Biochemist: The target, a PepSY domain-containing protein from Isosphaeraceae, presents a surface crowded with carboxylates. How does an antibody Fv cover them when pulling charges out of water costs so much?

The target sequence: MRRIVPLVATLALVIGCGEGREEDETVVPIDQLPPAVLKAAQEKLPGVTFDSAWKEEEDGQVAYEVRGKAKDGKIRDAKVTPDGRVLEVD

The starting Fv: VH: QVHLVQSGAEVKKPGASVKVSCKASGYTSDLATIHWVRQAPGQRLEWMGWINLDNGKTRYSQKFQDRVTITRDTSASTAYMELSSLRSEDTAVYYCALRPVVQPGTPPSIWGQGTMVTVSS VL: DIVMTQSPDSLAVSLGERATINCKSSQNLLHKRKKRNYLAWYQQKPGQPPKLLFYWASKRASGVPDRFSGSGSGTDFTLTISSLQAEDVAVYYCHQTFSYPWTFGGGTKVEIK

Predicted starting complex, target first:
Amino acid sequence: MRRIVPLVATLALVIGCGEGREEDETVVPIDQLPPAVLKAAQEKLPGVTFDSAWKEEEDGQVAYEVRGKAKDGKIRDAKVTPDGRVLEVD
Amino acid sequence: QVHLVQSGAEVKKPGASVKVSCKASGYTSDLATIHWVRQAPGQRLEWMGWINLDNGKTRYSQKFQDRVTITRDTSASTAYMELSSLRSEDTAVYYCALRPVVQPGTPPSIWGQGTMVTVSS
Amino acid sequence: DIVMTQSPDSLAVSLGERATINCKSSQNLLHKRKKRNYLAWYQQKPGQPPKLLFYWASKRASGVPDRFSGSGSGTDFTLTISSLQAEDVAVYYCHQTFSYPWTFGGGTKVEIK
């Protein structure tokens, strides 16, 4: 039985001919995160149910922001490099 | 603590090139970029571009893209900005400035002392 | 490009009095998801590099005296010096980091009256 995985096409808005970009982030499904990113976020924020993530680029540096709710309902997030280095926790 | 020390003042003829160095000391390394910003006498600051110290990626202001080259030497903890085809209106103080890239929307926070470049015929 | 417009161009204020500097951007600087304005303030004294005062419009940089405050959101921003000191004589610049090319305001020169 073959399942067709729907292609989620994110329309990237290109502003100008290599001029500044207003959008430095794209939405990433949790199940499409690099494994090292999700693992690092789970280790740093145990007990958080992650439900949203973004791939970000700042001055040529890629990072992922991974966000979810702790058991007490507080919103938590972690910013993680593609290779699993945790840059920030909120 | 990071300190940025720039090379000394330069006097150039029109049509020449200038290469300014920016040595970072006290490097505490996480993700950072070196930005280049110039200021002509009595004028506002003007952003020229940046280099990512970790991966060497660059971005240039479109105004300077045809004439500016930003490079790094990681073994020397030094960034360079080269401006070619100099004109009298390129007379300015050229600054390097370090920006930590962890927190979006932050500006460069550590500045070099500036390098005066005078272009005269 | 995002145009940054400062007013006034120059300002003469007596020692101990309030100085107010305005900055307007041609585009909204508020990042919707991050809830932060990509606006900074710099102080520049003659012969010196710029010194960072504020980022995210109102977040104080390290070592900046309490008499300075930054406020505003979107397209309108203000730097206030509540009680001007002699060492505050400088040119003040706003700066946006929302979109390339990153641009600065024209500056406001603050002087002792």
């Amino acid at each position: 039985m073959r399942r067709i995985v729907p292609l989620v096409a994110t329309l990237a808005l290109v502003i100008g001919c290599g001029e500044g970009r207003e959008e430095d982030e794209t939405v990433v499904p949790i199940d499409q995160l690099p494994p090292a990113v999700l693992k690092a976020a789970q280790e740093k924020l145990p007990g958080v149910t992650f439900d949203s993530a973004w791939k970000e680029e700042e001055d040529g540096q890629v990072a992922y922001e991974v966000r979810g709710k702790a058991k007490d309902g507080k919103i938590r997030d972690a910013k993680v490099t593609p290779d699993g280095r945790v840059l920030e926790v909120d | 603590q990071v300190h940025l020390v720039q090379s000394g003042a330069e006097v150039k003829k029109p049509g020449a090139s200038v290469k300014v160095s920016c040595k970072a000391s006290g490097y505490t390394s996480d993700l950072a970029t070196i930005h280049w910003v110039r200021q002509a006498p009595g004028q506002r600051l003007e952003w020229m571009g940046w280099i990512n110290l970790d991966n060497g990626k660059t971005r240039y202001s479109q105004k300077f893209q045809d004439r500016v080259t930003i490079t790094r030497d990681t073994s020397a903890s030094t960034a360079y900005m080269e401006l070619s085809s100099l004109r009298s209106e390129d007379t300015a103080v050229y600054y390097c400035a370090l920006r930590p890239v962890v927190q979006p929307g932050t500006p460069p926070s550590i500045w070099g002392q500036g390098t005066m470049v005078t272009v005269s015929s | 490009d995002i145009v940054m417009t400062q007013s006034p161009d120059s300002l003469a204020v007596s020692l101990g009095e309030r100085a107010t500097i305005n900055c307007k951007s041609s585009q909204n600087l508020l990042h919707k998801r991050k809830k932060r304005n990509y606006l900074a303030w710099y102080q520049q004294k003659p012969g010196q590099p710029p010194k960072l005062l504020f980022y995210w419009a109102s977040k104080r940089a390290s070592g900046v005296p309490d008499r300075f405050s930054g406020s505003g959101s979107g397209t309108d921003f203000t730097l206030t010096i509540s009680s001007l000191q002699a060492e505050d004589v400088a040119v003040y610049y706003c700066h946006q980091t929302f979109s390339y090319p990153w641009t600065f305001g024209g500056g406001t020169k603050v002087e002792i009256k």

Structural biologist: Generally by replacing that water with hydrogen bonds and countercharges. Every structure and outcome here is computed, with effects on binding inferred from modelled complexes rather than measured. Numbering is sequential along each chain. Binder residues carry VH or VL, and the rest are the target's. Each round is compared with the incumbent, the best design so far.

Biochemist: Round one puts lysine in place of VL Arg33 and leucine in place of VL Lys34. Both CDR-L1 residues form salt bridges with Glu56 and Glu65, and the arginine also reaches Glu25 and Trp54.

Structural biologist: Predicted affinity is lower, so the starting design stays. No reliable pose emerges, leaving the cause uncertain, though the pair removes a positive charge beside clustered glutamates.

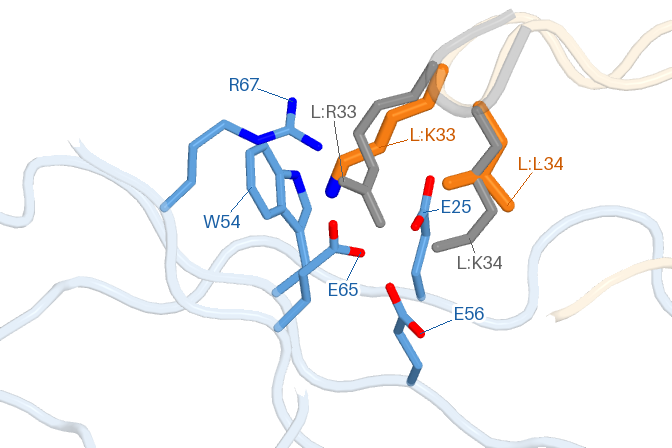
Lysine and leucine in place of VL Arg33 and VL Lys34, overlaid on the earlier pose near Glu25, Glu56 and Glu65, with old side chains gray, new ones orange and target residues blue. These views use one predicted model apiece and draw its polar contacts as dashes; the text follows the consensus of the predictions, so the two can differ.

Biochemist: What about tyrosine in place of VL Arg33, with serine in place of VH Asn55, which hydrogen-bonds to the Gly60 backbone?

Structural biologist: That is predicted to be strongly deleterious and is dropped. The complex cannot be modelled with confidence; losing the arginine's salt bridges is one plausible cause.

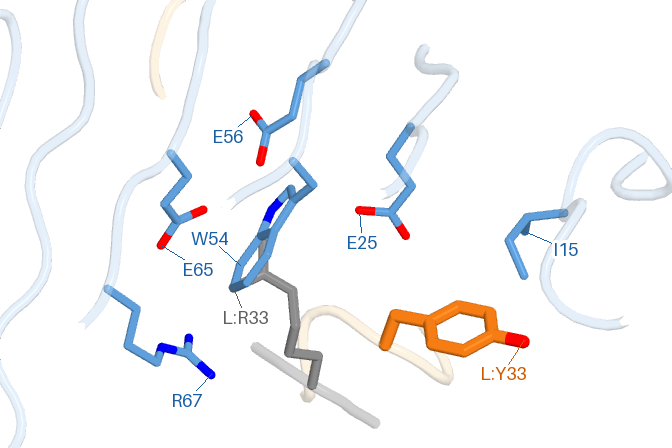
Tyrosine in place of VL Arg33, with Glu25, Trp54, Glu56 and Glu65.

Biochemist: And at the same positions, isoleucine in place of VH Asn55 and leucine in place of VL Arg33?

Structural biologist: Predicted affinity is much lower, and the incumbent stands. The pose is again uncertain, but neither hydrocarbon side chain could supply the original polar bonds.

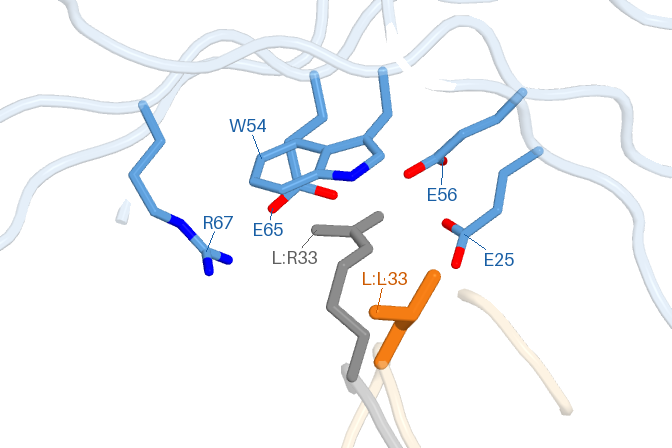
Leucine in place of VL Arg33, overlaid on the earlier pose beside Glu25, Glu56 and Glu65.

Biochemist: Round four has serine in place of VH Thr33, which bonds to Asp59, and tyrosine in place of VH Pro104, a CDR-H3 residue that only grazes Glu56, Glu58 and Lys79.

Structural biologist: The pair is predicted to be beneficial and becomes the incumbent. Serine keeps the Asp59 bond. Tyrosine lies against all the residues proline grazed and hydrogen-bonds to Glu56, while the VH Gly105 backbone now bonds to Glu58. A ring with a hydroxyl plausibly suits these long charged side chains, though neither mutation is tested alone.

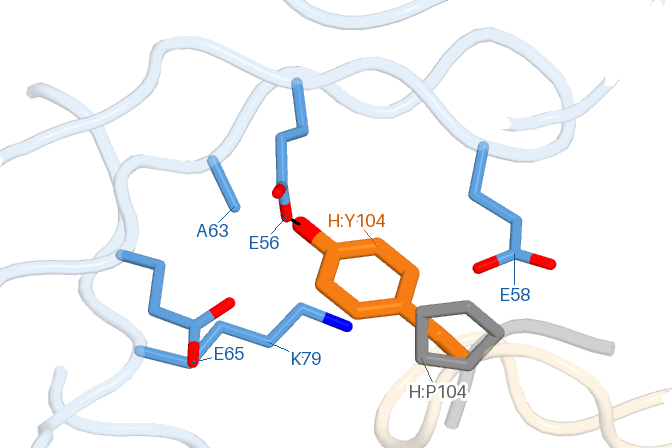
Tyrosine in place of VH Pro104, among Glu56, Glu58 and Lys79.

Biochemist: Next come glycine in place of VL Arg33, still bridging its glutamates, and arginine in place of VL Tyr38, which rests on Arg21.

Structural biologist: Predicted affinity is lower, so neither is kept. The new arginine pairs with Glu58, but glycine makes no lasting contact. A charge elsewhere apparently cannot substitute for one within the glutamate cluster.

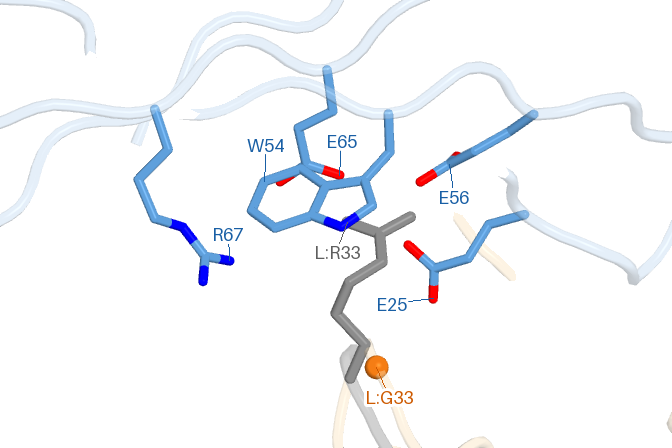
Glycine in place of VL Arg33, near Glu25, Glu56 and Glu65.

Biochemist: Suppose glycine goes in place of VH Tyr104, the Glu56 partner, and lysine in place of VL Ser99, which brushes Gly18, Glu19 and Gly20.

Structural biologist: The change is predicted to be neutral, and the incumbent remains. Glycine bonds to Glu58 through its backbone, and lysine settles against Glu19 and Gly20. These contacts may offset the missing ring, so tyrosine is not indispensable in every context.

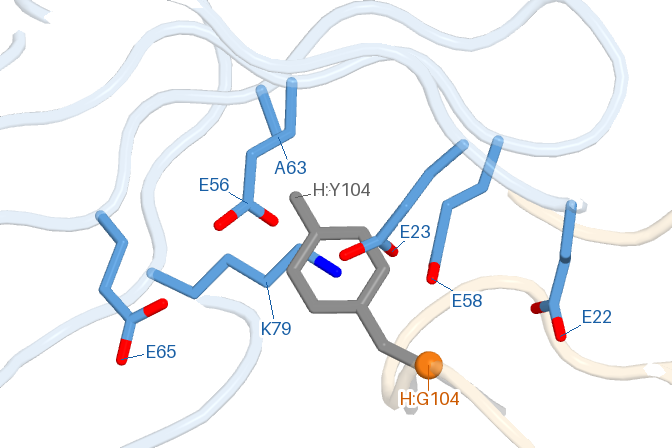
Glycine in place of VH Tyr104, near Glu56, Glu58 and Lys79.

Biochemist: Round seven brings histidine in place of VL Lys34, which bridges Glu56 and Glu65, and tyrosine in place of VL Phe98, whose backbone bonds to that of Arg21.

Structural biologist: Predicted affinity is higher, and both are carried forward. Histidine hydrogen-bonds to Glu56, tyrosine keeps the backbone bond while leaning on Gly20 and Arg21, and VL His31 gains a bond to Glu25. It seems a hydrogen-bonding side chain can serve at VL 34 without a full charge.

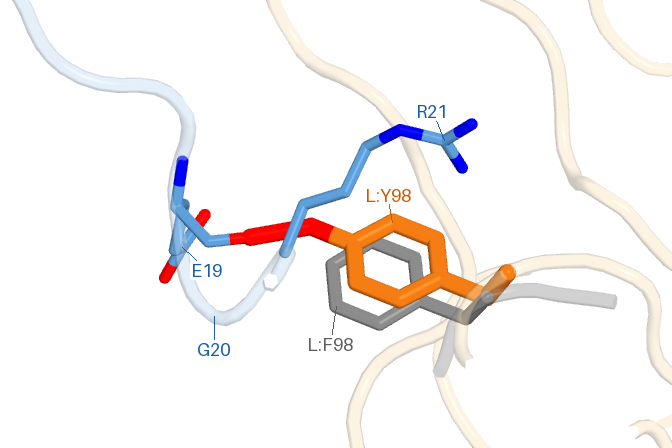
Tyrosine in place of VL Phe98, beside Glu19, Gly20 and Arg21.

Biochemist: How about phenylalanine in place of VH Asp54, which scarcely meets Gln61, and isoleucine in place of VH Gly105, the backbone partner of Glu58?

Structural biologist: Together they are predicted to be deleterious and are discarded. Phenylalanine finds no stable partner. Isoleucine keeps the bond and touches Arg21, but VH Val102 loses Lys79 and Leu87, suggesting that added bulk displaces CDR-H3.

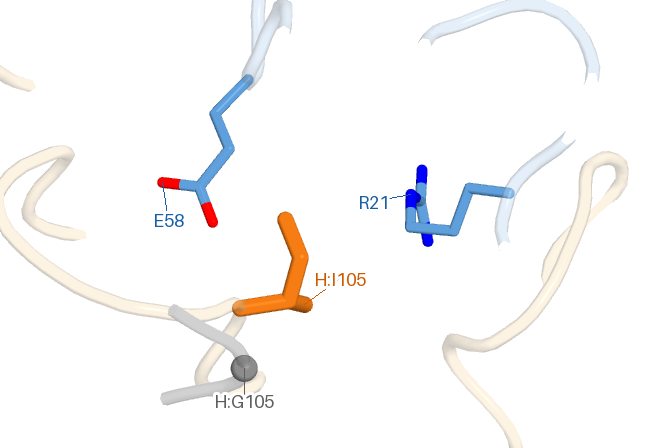
Isoleucine in place of VH Gly105, with Arg21 and Glu58.

Biochemist: Then threonine in place of VH Tyr104, which covers Glu56, Glu58, Glu65 and Lys79, and tyrosine in place of VL Arg33, which contacts its glutamates, Trp54 and Arg67?

Structural biologist: Predicted affinity is far lower; the incumbent holds. Threonine touches only Glu58. The new tyrosine retains Trp54 and Arg67 but cannot form salt bridges. Both mutations withdraw partners from Glu56 and Glu65, which probably compounds the loss.

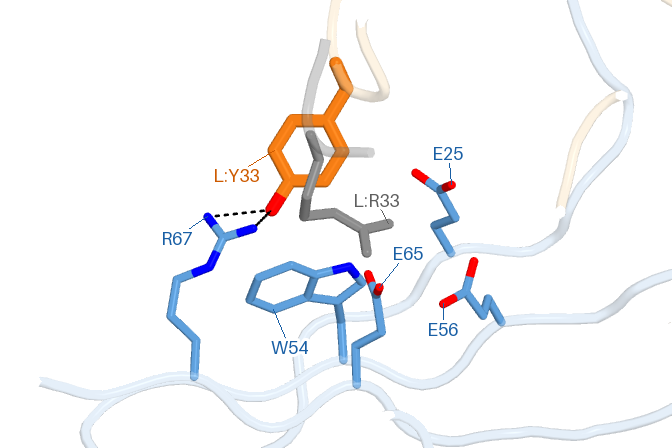
Tyrosine in place of VL Arg33, with Trp54, Glu56, Glu65 and Arg67.

Biochemist: Round ten puts leucine in place of VH Val101, which lies against Glu58, Asp59 and Gln61, and isoleucine in place of VH Val102, which touches Leu87 and bonds through its backbone to Lys79.

Structural biologist: This is predicted to be beneficial, giving a new incumbent. Leucine keeps Asp59 and Gln61, isoleucine preserves its predecessor's contacts, and VH Leu31 regains contact with Leu87. Slightly larger aliphatic groups may fill the space better, although the contacts change little.

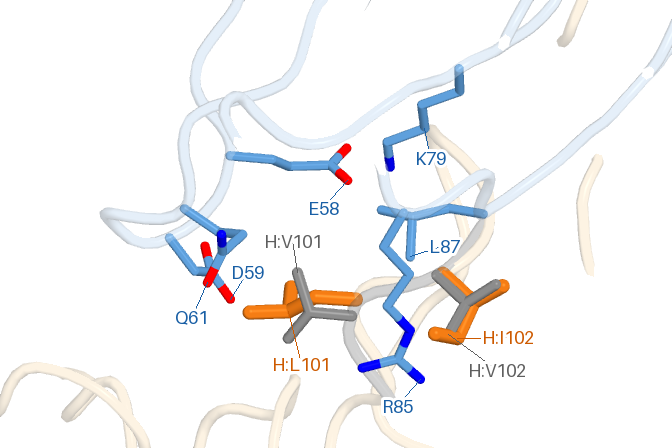
Leucine and isoleucine in place of VH Val101 and VH Val102, near Asp59, Gln61, Lys79 and Leu87.

Biochemist: What of glycine in place of VH Ser109, which has no persistent target contact, and phenylalanine in place of VL Tyr98, now resting on Gly20?

Structural biologist: Predicted affinity is essentially unchanged, so they are not adopted. Glycine makes no contact either, and phenylalanine rests on Arg21. The hydroxyl appears to matter little.

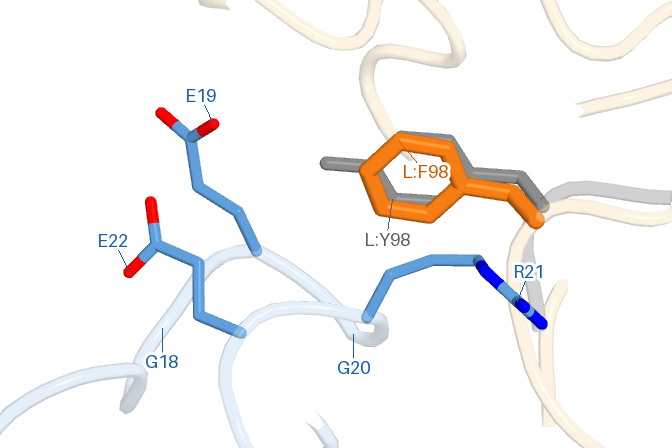
Phenylalanine in place of VL Tyr98, near Gly20 and Arg21.

Biochemist: Round twelve has arginine in place of VH Leu101, against Asp59 and Gln61, and leucine in place of VH Tyr104, against Glu56 and Lys79.

Structural biologist: The prediction is strongly deleterious, and both are set aside. Arginine bonds to the Leu87 backbone instead of a carboxylate, leucine touches only Glu58, and VH Ile102 loses Lys79 and Leu87. Even on an acidic target, added charge probably needs a well-placed partner.

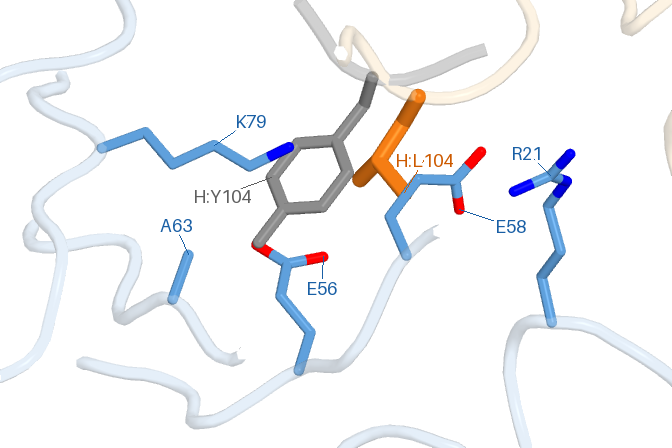
Leucine in place of VH Tyr104, near Glu56, Glu58 and Lys79.

Biochemist: And glutamine in place of VL Thr97, whose backbone bonds to Arg21, with phenylalanine in place of VL Tyr98, on Gly20?

Structural biologist: They are predicted to be neutral, leaving the incumbent as it is. Glutamine keeps the bond, while phenylalanine bonds to Arg21 backbone to backbone and touches Glu22. Reliance on the main chain may explain this tolerance in CDR-L3.

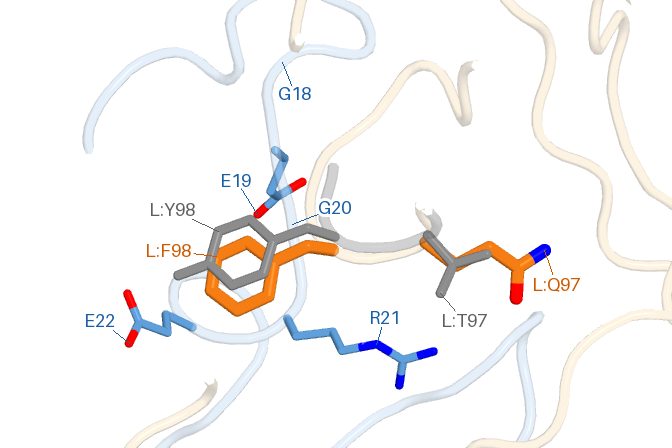
Glutamine and phenylalanine in place of VL Thr97 and VL Tyr98, beside Gly20, Arg21 and Glu22.

Biochemist: Next is methionine in place of VH Tyr104, the Glu56 and Lys79 contact, with glutamine in place of VL His31, which just reaches Glu25.

Structural biologist: Predicted affinity is much lower, so the pair goes no further. Glutamine bonds to Glu25, but methionine lies against Glu56 and Glu58 without a hydrogen bond, and VH Ile102 leaves Leu87. Covering carboxylates without bonding to them is likely costly.

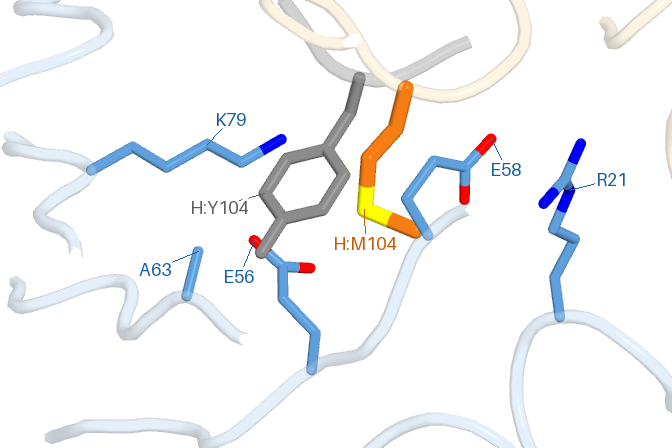
Methionine in place of VH Tyr104, with Glu56, Glu58 and Lys79.

Biochemist: What if the starting residues return, valine in place of VH Leu101 and proline in place of VH Tyr104, at the Asp59 and Glu56 contacts respectively?

Structural biologist: The reversal is predicted to be deleterious and is not retained. Valine touches Glu58, Asp59 and Gln61, and proline touches Glu58 and Lys79. The Glu56 bond disappears, as do the loop's backbone bonds to Lys79 and Glu58, suggesting a less well seated CDR-H3.

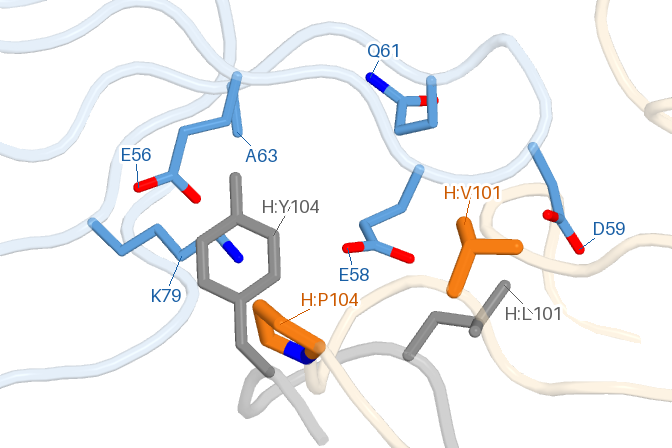
Valine and proline in place of VH Leu101 and VH Tyr104, near Glu56, Glu58, Asp59 and Lys79.

Biochemist: Round sixteen puts tyrosine in place of VH Leu101, over Asp59 and Gln61, and asparagine in place of VH Gln103, which touches and bonds to Glu88.

Structural biologist: Predicted affinity is far lower, and the incumbent stays. Tyrosine adds Glu58 and a backbone bond to Lys79, and asparagine still bonds to Glu88. However, VH Leu31 loses Gln61 and VH Gly105 loses Glu58, so the ring may crowd its neighbours.

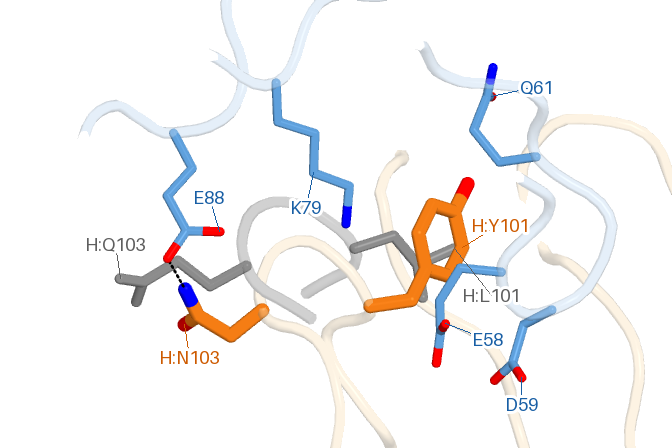
Tyrosine and asparagine in place of VH Leu101 and VH Gln103, with Glu58, Gln61, Lys79 and Glu88.

Biochemist: Consider phenylalanine in place of VH Ile102, which meets Lys79 and Leu87, and glycine in place of VL Arg36, which bridges Glu88 and Asp90.

Structural biologist: That combination is predicted to be severely deleterious and is dropped. Phenylalanine spreads across Glu56, Glu58, Gln61, Ala63, Lys79 and Leu87, but the pose shifts. Glycine holds nothing, and VH Lys57 loses its salt bridge to Glu57. Broader packing seemingly cannot repay the lost ion pairs.

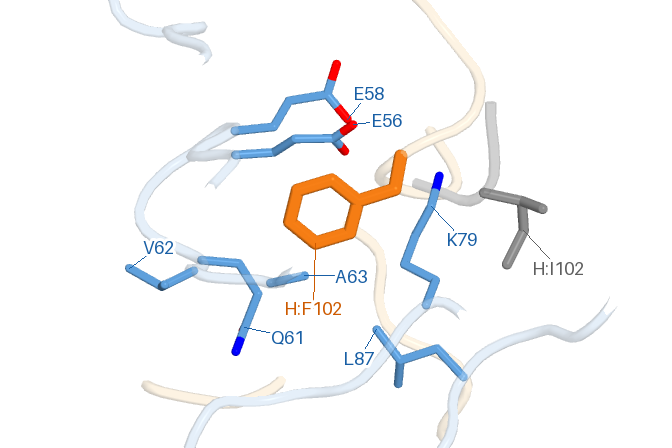
Phenylalanine in place of VH Ile102, with the old binder overlaid on the new pose, near Glu58, Ala63, Lys79 and Leu87.

Biochemist: And asparagine in place of VH Trp50, which covers Asp59 and Gly60, with tryptophan in place of VH Leu101, beside Asp59 and Gln61?

Structural biologist: Predicted affinity is lower, so neither is adopted. Asparagine bonds to Asp59 but gives up the packing. Tryptophan adds Leu87 and a backbone bond to Lys79, yet VH Leu31 again loses Gln61. Crowding is plausible, though either mutation could be responsible.

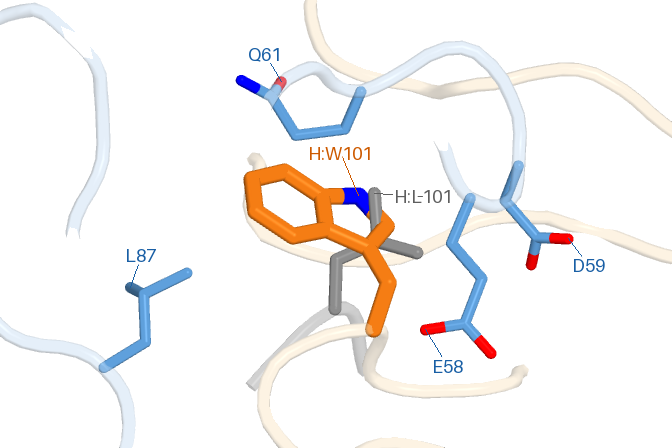
Tryptophan in place of VH Leu101, with Asp59, Gln61 and Leu87.

Biochemist: Which design comes out best overall?

Structural biologist: The round ten incumbent, with a confidently modelled interface and much higher predicted affinity than the start. It carries VH Ser33, VH Leu101, VH Ile102, VH Tyr104, VL His34 and VL Tyr98.

Its sequence: VH: QVHLVQSGAEVKKPGASVKVSCKASGYTSDLASIHWVRQAPGQRLEWMGWINLDNGKTRYSQKFQDRVTITRDTSASTAYMELSSLRSEDTAVYYCALRPLIQYGTPPSIWGQGTMVTVSS VL: DIVMTQSPDSLAVSLGERATINCKSSQNLLHKRHKRNYLAWYQQKPGQPPKLLFYWASKRASGVPDRFSGSGSGTDFTLTISSLQAEDVAVYYCHQTYSYPWTFGGGTKVEIK

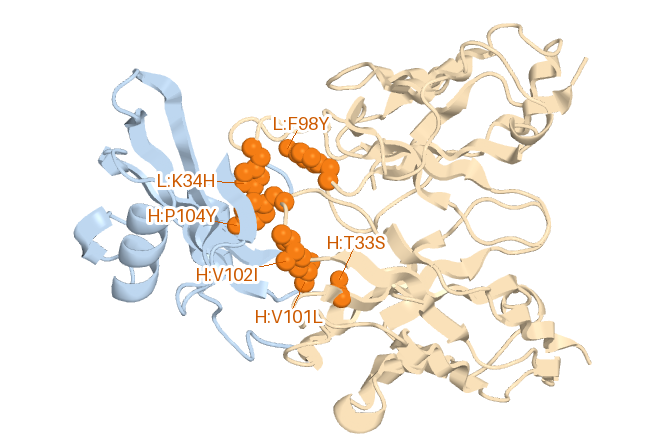
The whole final complex, with the target pale blue, the binder pale orange and side chains that differ from the start as orange spheres.

Biochemist: So what does this target want from a binder?

Structural biologist: The predictions favor well-placed partners for its carboxylates. VL Arg33 pairs with Glu25, Glu56 and Glu65, VL Arg36 with Glu88 and Asp90, and VH Arg99 with Glu58 and Asp59. Hydrogen bonds complete the arrangement: VH Ser33, VH His35 and VL Tyr100 surround Asp59, while VL His34 and VH Tyr104 meet Glu56. Medium-sized aliphatic residues are favored at VH 101 and VH 102, near Gln61 and Leu87, whereas VL 97 and VL 98 appear more tolerant.

Because the mutations come in pairs, individual blame remains an inference. Still, the predictions argue against replacing VL Arg33 or VL Arg36, putting aromatics or arginine at VH 101, adding bulk at VH 102 or VH 105, and giving VH 104 a side chain that cannot bond to Glu56.